The target is thioredoxin from Bacillus.

Target sequence: MKVIKFKQNACRPCQMLENFHTFELGVEPDITYNLSNGDDESINAAMKFGIMAAPVLVLVDDDENEIERIVGFDGKQDLIRDMFLKAGRIEG

Starting nanobody, numbered sequentially along its chain: QVQLVESGGGLVQAGGSLRLSCAASGRTFSINAMGWFRRAPGKEREFVATILFRIGLTFYTDSVKGRFTISRDHAKNTVSLQMNSLRPEDTAVYYCAALVSERFSLAAETWDYWGQGTRVTVSA

Predicted structure:
């Protein structure tokens, strides 16, 4: 399983999510797409997963099929921790 | 409910320009995206352009990139499509659509509300 993060510039919830997973959980997503960059790879990923907001975390299987997603940050810290636990990126 | 009303269609010579507008009314606070689809004679409705309201991201079908620009007037709940360098192949009925779902798709059948359509004819 992998964790994919979608973000954009000038996005306070994106900054809060990044601070939480980096400094509180000590973990990074496997892939990060910054939608503000406008590159084809980020745009195609956003279309594939139907991304309409930022930030979004997507848990995917080995074939990149979506298992679950978390939209935004506020009030979701326990869900975010659980997602990284499921992916095996942190230990319980 | 959301109601969509298009305007700005008409006849134009190849190389010309048109600006389509779509005004939304009703429960407009629930709209997450607005966009344009078109149906040419004998073809299925195809995606043209969209703007995602929360993140400001725009998408275009390849055949219109660089020629068409979608924009939003947030204060008026209006989305516009500026169509430049028009070609005979752009001839179609253009439909405004709105999406209230939390998941985006380019497939027409996933969009929630539709206008009546406005005809655009581009003569050679």
């Amino acid at each position: 399983m992998k964790v994919i993060k979608f973000k954009q510039n000038a996005c306070r919830p994106c900054q809060m999510l990044e601070n939480f997973h980096t400094f509180e959980l000590g973990v990074e997503p496997d892939i990060t797409y910054n939608l503000s960059n406008g590159d084809d790879e980020s745009i195609n990923a956003a279309m594939k997963f139907g991304i309409m907001a930022a930030p979004v975390l997507v848990l995917v299987d080995d074939d990149e099929n979506e298992i679950e997603r978390i939209v935004g940050f506020d009030g979701k810290q326990d869900l975010i921790r659980d997602m990284f636990l499921k992916a095996g990126r942190i230990e319980g | 409910q959301v109601q969509l009303v298009e305007s700005g269609g008409g006849l134009v010579q190849a190389g010309g320009s048109l600006r389509l507008s779509c005004a939304a009314s009703g429960r407009t606070f629930s709209i997450n995206a607005m966009g344009w689809f078109r149906r040419a004679p004998g073809k299925e409705r195809e995606f043209v352009a969209t703007i995602l309201f929360r993140i400001g991201l725009t998408f275009y079908t390849d055949s219109v990139k660089g020629r068409f620009t979608i924009s939003r007037d947030h204060a008026k709940n209006t989305v516009s499509l500026q169509m430049n360098s028009l070609r005979p192949e752009d001839t179609a009925v253009y439909y405004c659509a709105a999406l209230v779902s939390e998941r985006f798709s380019l497939a027409a059948e996933t969009w929630d509300y539709w206008g009546q359509g406005t005809r655009v004819t581009v003569s050679a």

All structures and binding outcomes here are computed predictions, and none comes from an experiment.

## Design 1: F104Q

Problem: Binder F104, in CDR3, rests against target loop residues G50 and M52, and its backbone hydrogen-bonds to that of G50. What does F104Q do?

Solution: Predicted binding is weaker, so the starting design stays. No reliable pose emerges, but polar glutamine is probably a poor substitute for a ring lying against methionine.

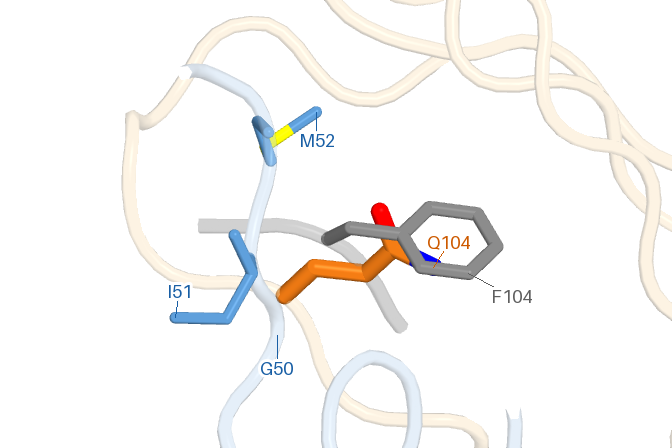
F104Q, with the old side chain in gray, the new one in orange, and target G50, I51 and M52 in blue. In every panel, a dashed line is a polar contact in that particular model; the text counts only contacts that most of the models share.

## Design 2: L99W

Problem: Binder L99, also in CDR3, touches target M52. How does L99W fare?

Solution: The design is predicted to bind worse and is set aside. Its placement on the target is uncertain. Tryptophan is hydrophobic, but may be too bulky for the space leucine fills.

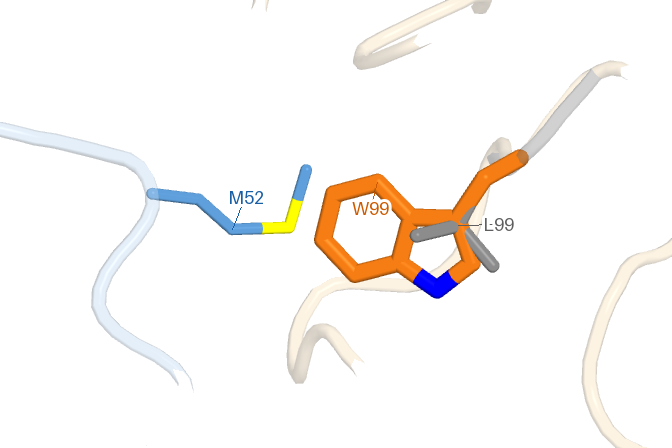
L99W laid onto the earlier design's pose, beside target M52.

## Design 3: E102Y

Problem: Binder E102, in CDR3, only grazes target G50 and M52. What follows from E102Y?

Solution: The predicted effect is negative, and glutamate stays. With little contact beforehand and no dependable pose afterward, the contacts do not explain why.

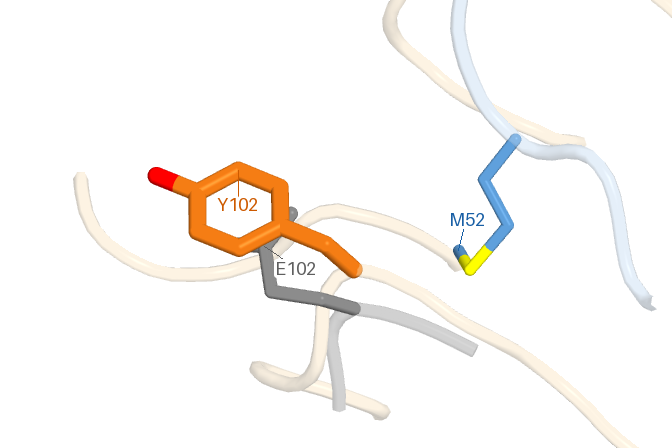
E102Y near target M52.

## Design 4: F104Y

Problem: F104Y adds a hydroxyl to the binder ring that lies on target G50 and M52. What is the effect?

Solution: The change is computed to be unfavorable and is dropped. The binding geometry is unresolved. Since both glutamine and tyrosine fall short, this position seems to prefer a wholly nonpolar side chain.

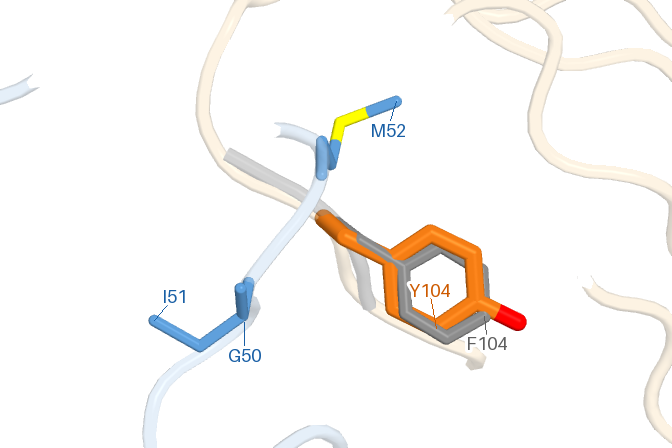
F104Y overlaid on the earlier pose, with target G50, I51 and M52.

## Design 5: L52Y and F59W

Problem: In the binder's CDR2, L52 contacts target M52, while F59 leans on target helix residues I43 and M47. How do L52Y and F59W fare together?

Solution: The pair is predicted to be deleterious, and neither change is kept. No trustworthy pose is found. Larger side chains may crowd the interface, though this design cannot separate their effects.

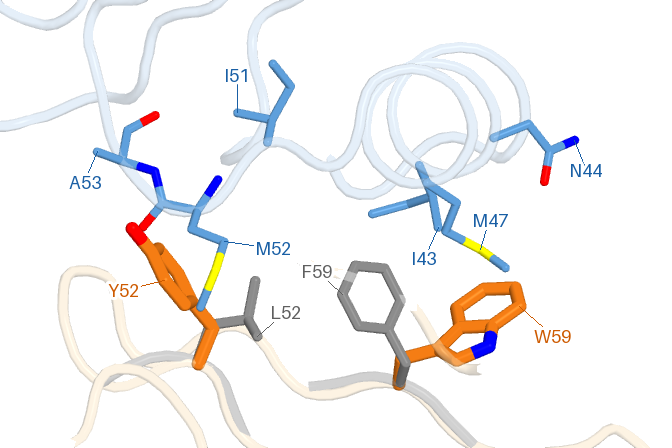
L52Y and F59W on the earlier pose, with target I43, N44, M47, I51, M52 and A53.

## Design 6: L99K and S101G

Problem: In CDR3, binder L99 sits against target M52, which binder S101 only brushes. What happens with L99K and S101G?

Solution: Predicted binding is weaker, so both are discarded. The complex cannot be modelled with confidence. Lysine may put a charge against a nonpolar surface, glycine may loosen the loop, or both.

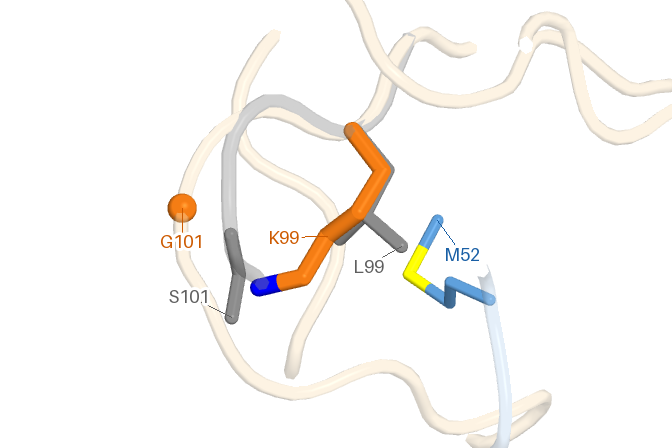
L99K and S101G placed on the earlier pose, near target M52.

## Design 7: F59W

Problem: Binder F59 covers target I43 and M47. What does F59W do alone?

Solution: This design is predicted to bind worse, and phenylalanine stays. The pose is uncertain, but tryptophan evidently carries a cost without L52Y, perhaps because its larger ring system fits poorly against the helix.

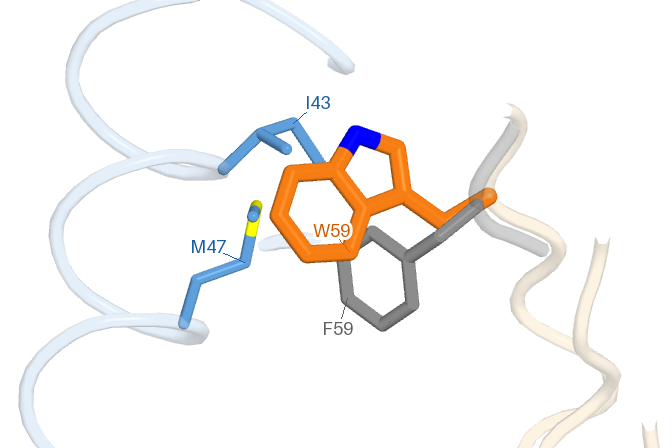
F59W superimposed on the earlier pose, with target I43 and M47.

## Design 8: E102P

Problem: Binder E102 lies at the fringe of target G50 and M52. How does E102P compare?

Solution: It is computed to be unfavorable and is not kept. There is no clear pose to interpret. As tyrosine also does poorly, glutamate may support CDR3 in a way its target contacts do not reveal.

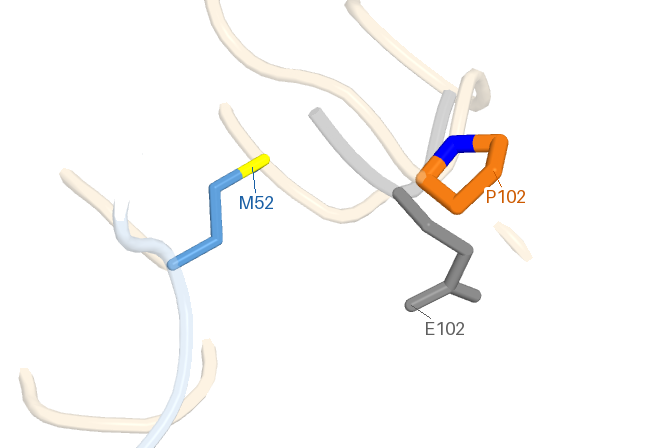
E102P on the earlier pose, next to target M52.

## Design 9: I55V and L57V

Problem: In CDR2, binder I55 nestles against target loop residues Q8, M52, A53 and A54, with a backbone hydrogen bond to Q8. Binder L57 skims target L35. What comes of I55V with L57V?

Solution: The predicted effect is negative, leaving the start as the best design so far. The binder has no well-defined placement. Each change removes a carbon, and either could leave a gap.

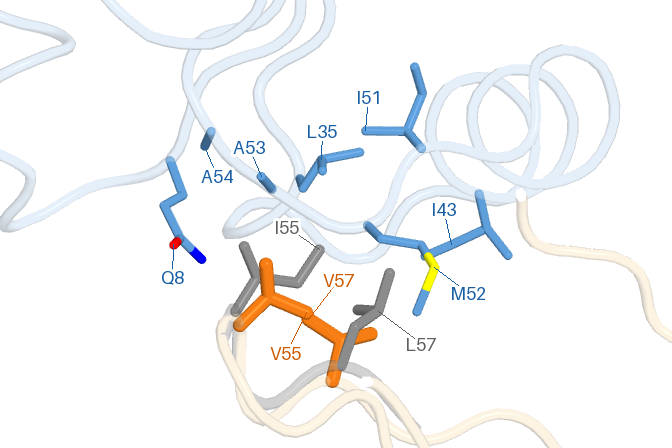
I55V and L57V on the earlier pose, with target Q8, L35, I43, I51, M52, A53 and A54.

## Design 10: L57V

Problem: Binder L57 makes only glancing contact with L35, on a target helix. What does L57V do alone?

Solution: Predicted binding is stronger, making this the best design so far. V57 settles against target L35, although the backbone hydrogen bond between binder F104 and target G50 is lost. Compact valine probably fits the helix better. The comparison also points to I55V as the liability in design 9.

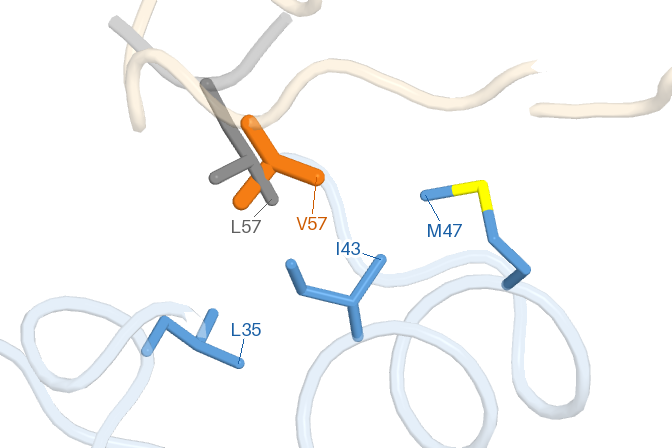
L57V with target L35, I43 and M47.

## Design 11: L52A

Problem: Binder L52 presses on target M52. With V57 in place, what is the effect of L52A?

Solution: The change is predicted to be beneficial and is carried forward. Alanine still touches target M52. Binder F104 regains its hydrogen bond to target G50 and binder R103 packs against target R69, while binder N32, in CDR1, loses contact with M52. A smaller side chain may let the surrounding loops seat more comfortably.

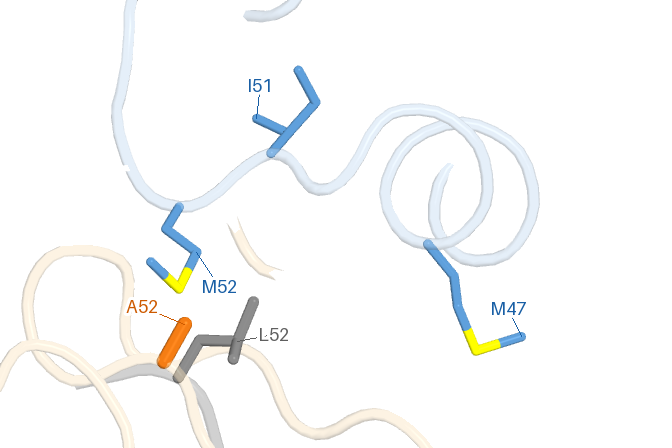
L52A with target M47, I51 and M52.

## Design 12: R54I

Problem: Binder R54, in CDR2, lightly brushes target M52 and A53. How does R54I fare?

Solution: The design is predicted to bind far worse than the best design so far, so arginine stays. Isoleucine makes the same faint contacts, which leaves the large loss unexplained.

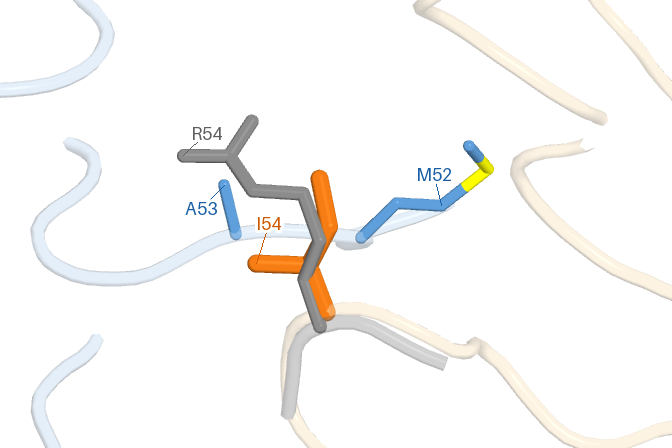
R54I beside target M52 and A53.

## Design 13: L106P

Problem: Binder L106, in CDR3, lies against target M47. What happens with L106P?

Solution: The change is computed to be favorable and joins the best design so far. P106 has no lasting contact with the target, so direct packing does not account for the gain. Proline restricts the backbone and may hold CDR3 in a suitable shape.

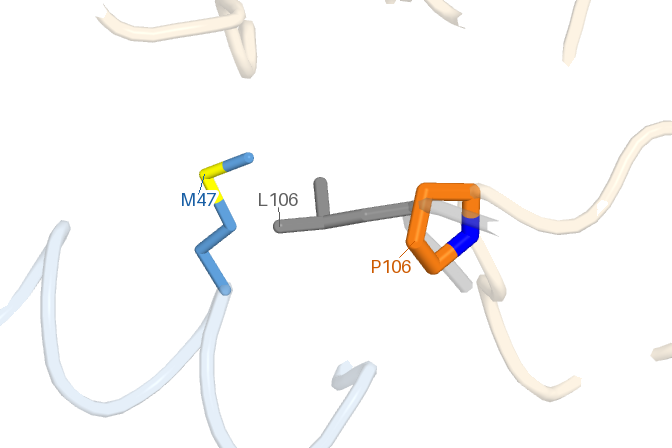
L106P near target M47.

## Design 14: L99Q

Problem: Binder L99 still rests on target M52. What does L99Q do?

Solution: Predicted binding is much weaker, and leucine is retained. Q99 scarcely reaches target M52, and binder A52 loses its packing there too. Taken with the tryptophan and lysine designs, this suggests a need for a medium-sized nonpolar side chain.

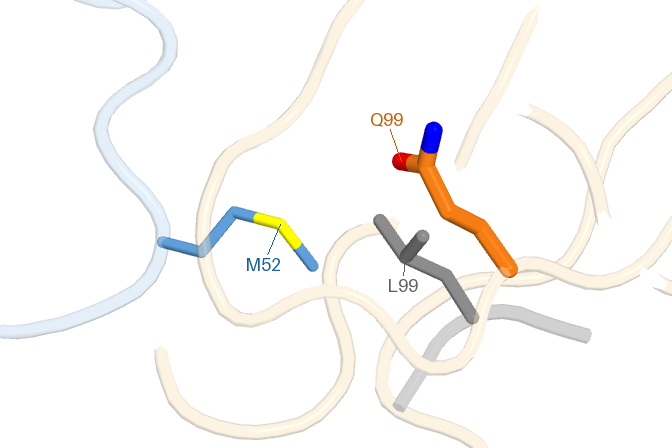
L99Q beside target M52.

## Design 15: I55V and F59V

Problem: Binder I55 now contacts target Q8, M52 and A53 and keeps its backbone hydrogen bond to Q8. Binder F59 spans target I43, A46 and M47. What follows from I55V with F59V?

Solution: The pair is predicted to be strongly deleterious and is rejected. No convincing pose results. Shorter side chains probably thin the packing on both loop and helix, but the share due to F59V is unknown.

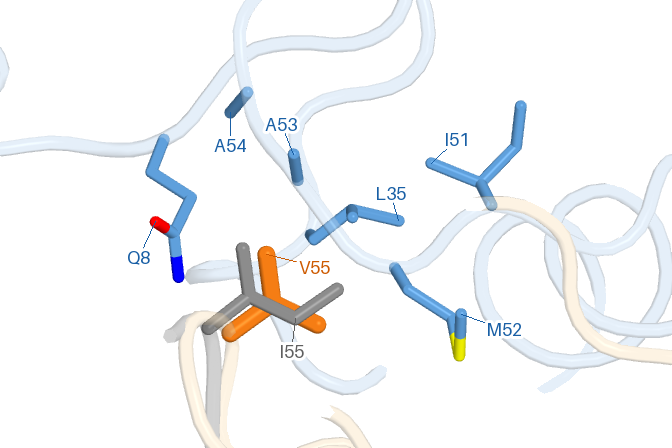
I55V with target Q8, L35, I51, M52, A53 and A54.

## Design 16: F59H

Problem: The ring of binder F59 lies across target I43, A46 and M47. How does F59H compare?

Solution: The predicted effect is sharply negative, so F59 stays. Histidine keeps only the packing against M47. It is likely too small and polar for this hydrophobic patch, where tryptophan seems too large.

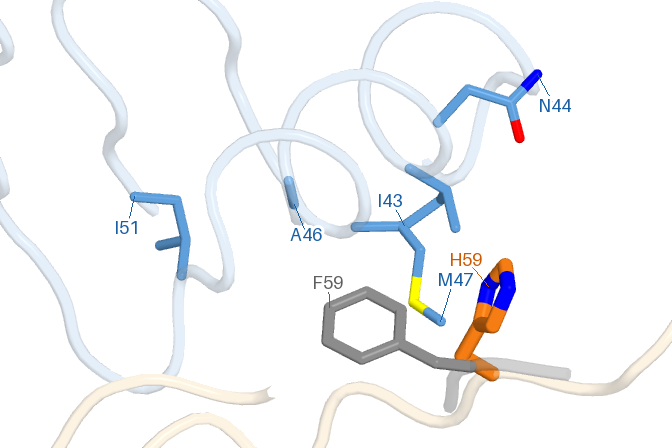
F59H with target I43, N44, A46, M47 and I51.

## Design 17: R103Q and D112N

Problem: In CDR3, binder R103 touches target G50 and forms a salt bridge with target E66, while lying against the like-charged R69 on a target strand. Binder D112 has no persistent target contact. What do R103Q and D112N do together?

Solution: The design is predicted to bind better, and both changes are kept. Q103 still packs against G50 and R69, without the salt bridge, and N112 stays off the target. Relief of repulsion from R69 may outweigh the lost bridge, but neither change can be credited alone.

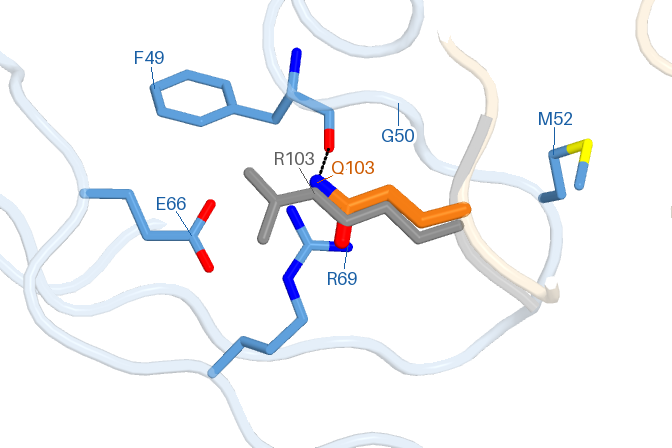
R103Q with target F49, G50, M52, E66 and R69.

## Design 18: A108S

Problem: Binder A108, in CDR3, makes no consistent contact with the target. What is the effect of A108S?

Solution: The change is predicted to be neutral and is not adopted. Serine does not engage the target either, so its hydroxyl probably has little to act on.

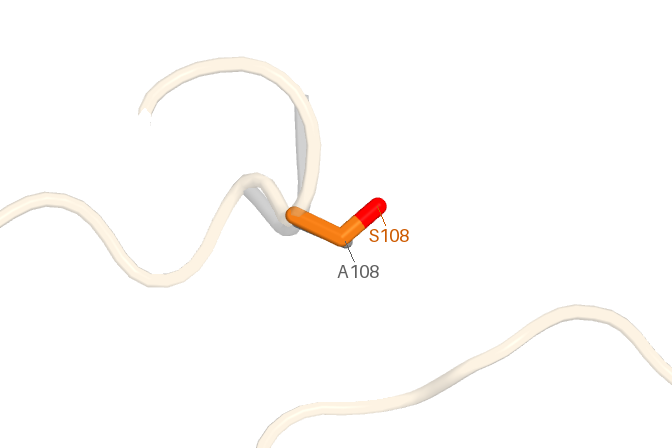
A108S, with no target residue near enough to be drawn.

## The overall best design

Design 17 ranks highest and is predicted to bind far better than the start. It carries L52A, L57V, R103Q, L106P and D112N, and its interface is modelled with confidence.

Final sequence: QVQLVESGGGLVQAGGSLRLSCAASGRTFSINAMGWFRRAPGKEREFVATIAFRIGVTFYTDSVKGRFTISRDHAKNTVSLQMNSLRPEDTAVYYCAALVSEQFSPAAETWNYWGQGTRVTVSA

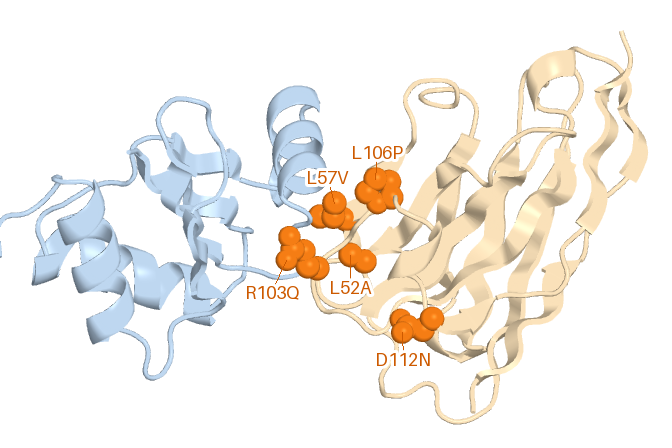
The whole final complex, with the target in pale blue, the binder in pale orange, and side chains that differ from the start as orange spheres.

## What does this target want from a binder?

The predictions favor closely sized nonpolar side chains around target M52, supplied by binder A52, I55, L99 and F104. Position 52 does best with small alanine, 55 with isoleucine over valine, 99 with leucine, and 104 with a ring lacking a hydroxyl. Backbone hydrogen bonds link binder I55 to target Q8 and binder F104 to target G50.

On the target's helices, the predictions favor compact valine at binder position 57 against L35, and phenylalanine at 59 across I43, A46 and M47. Binder F104 also reaches M47. In the binder's framework, F47 touches target M47 and K65 hydrogen-bonds to target N44, though neither position is varied here.

At the edges, the predictions favor proline at binder position 106, retention of R54 and E102, and neutral glutamine at 103 beside target R69, at least when paired with N112. They disfavor polar or charged replacements in the hydrophobic contacts, and tryptophan at 59 or 99.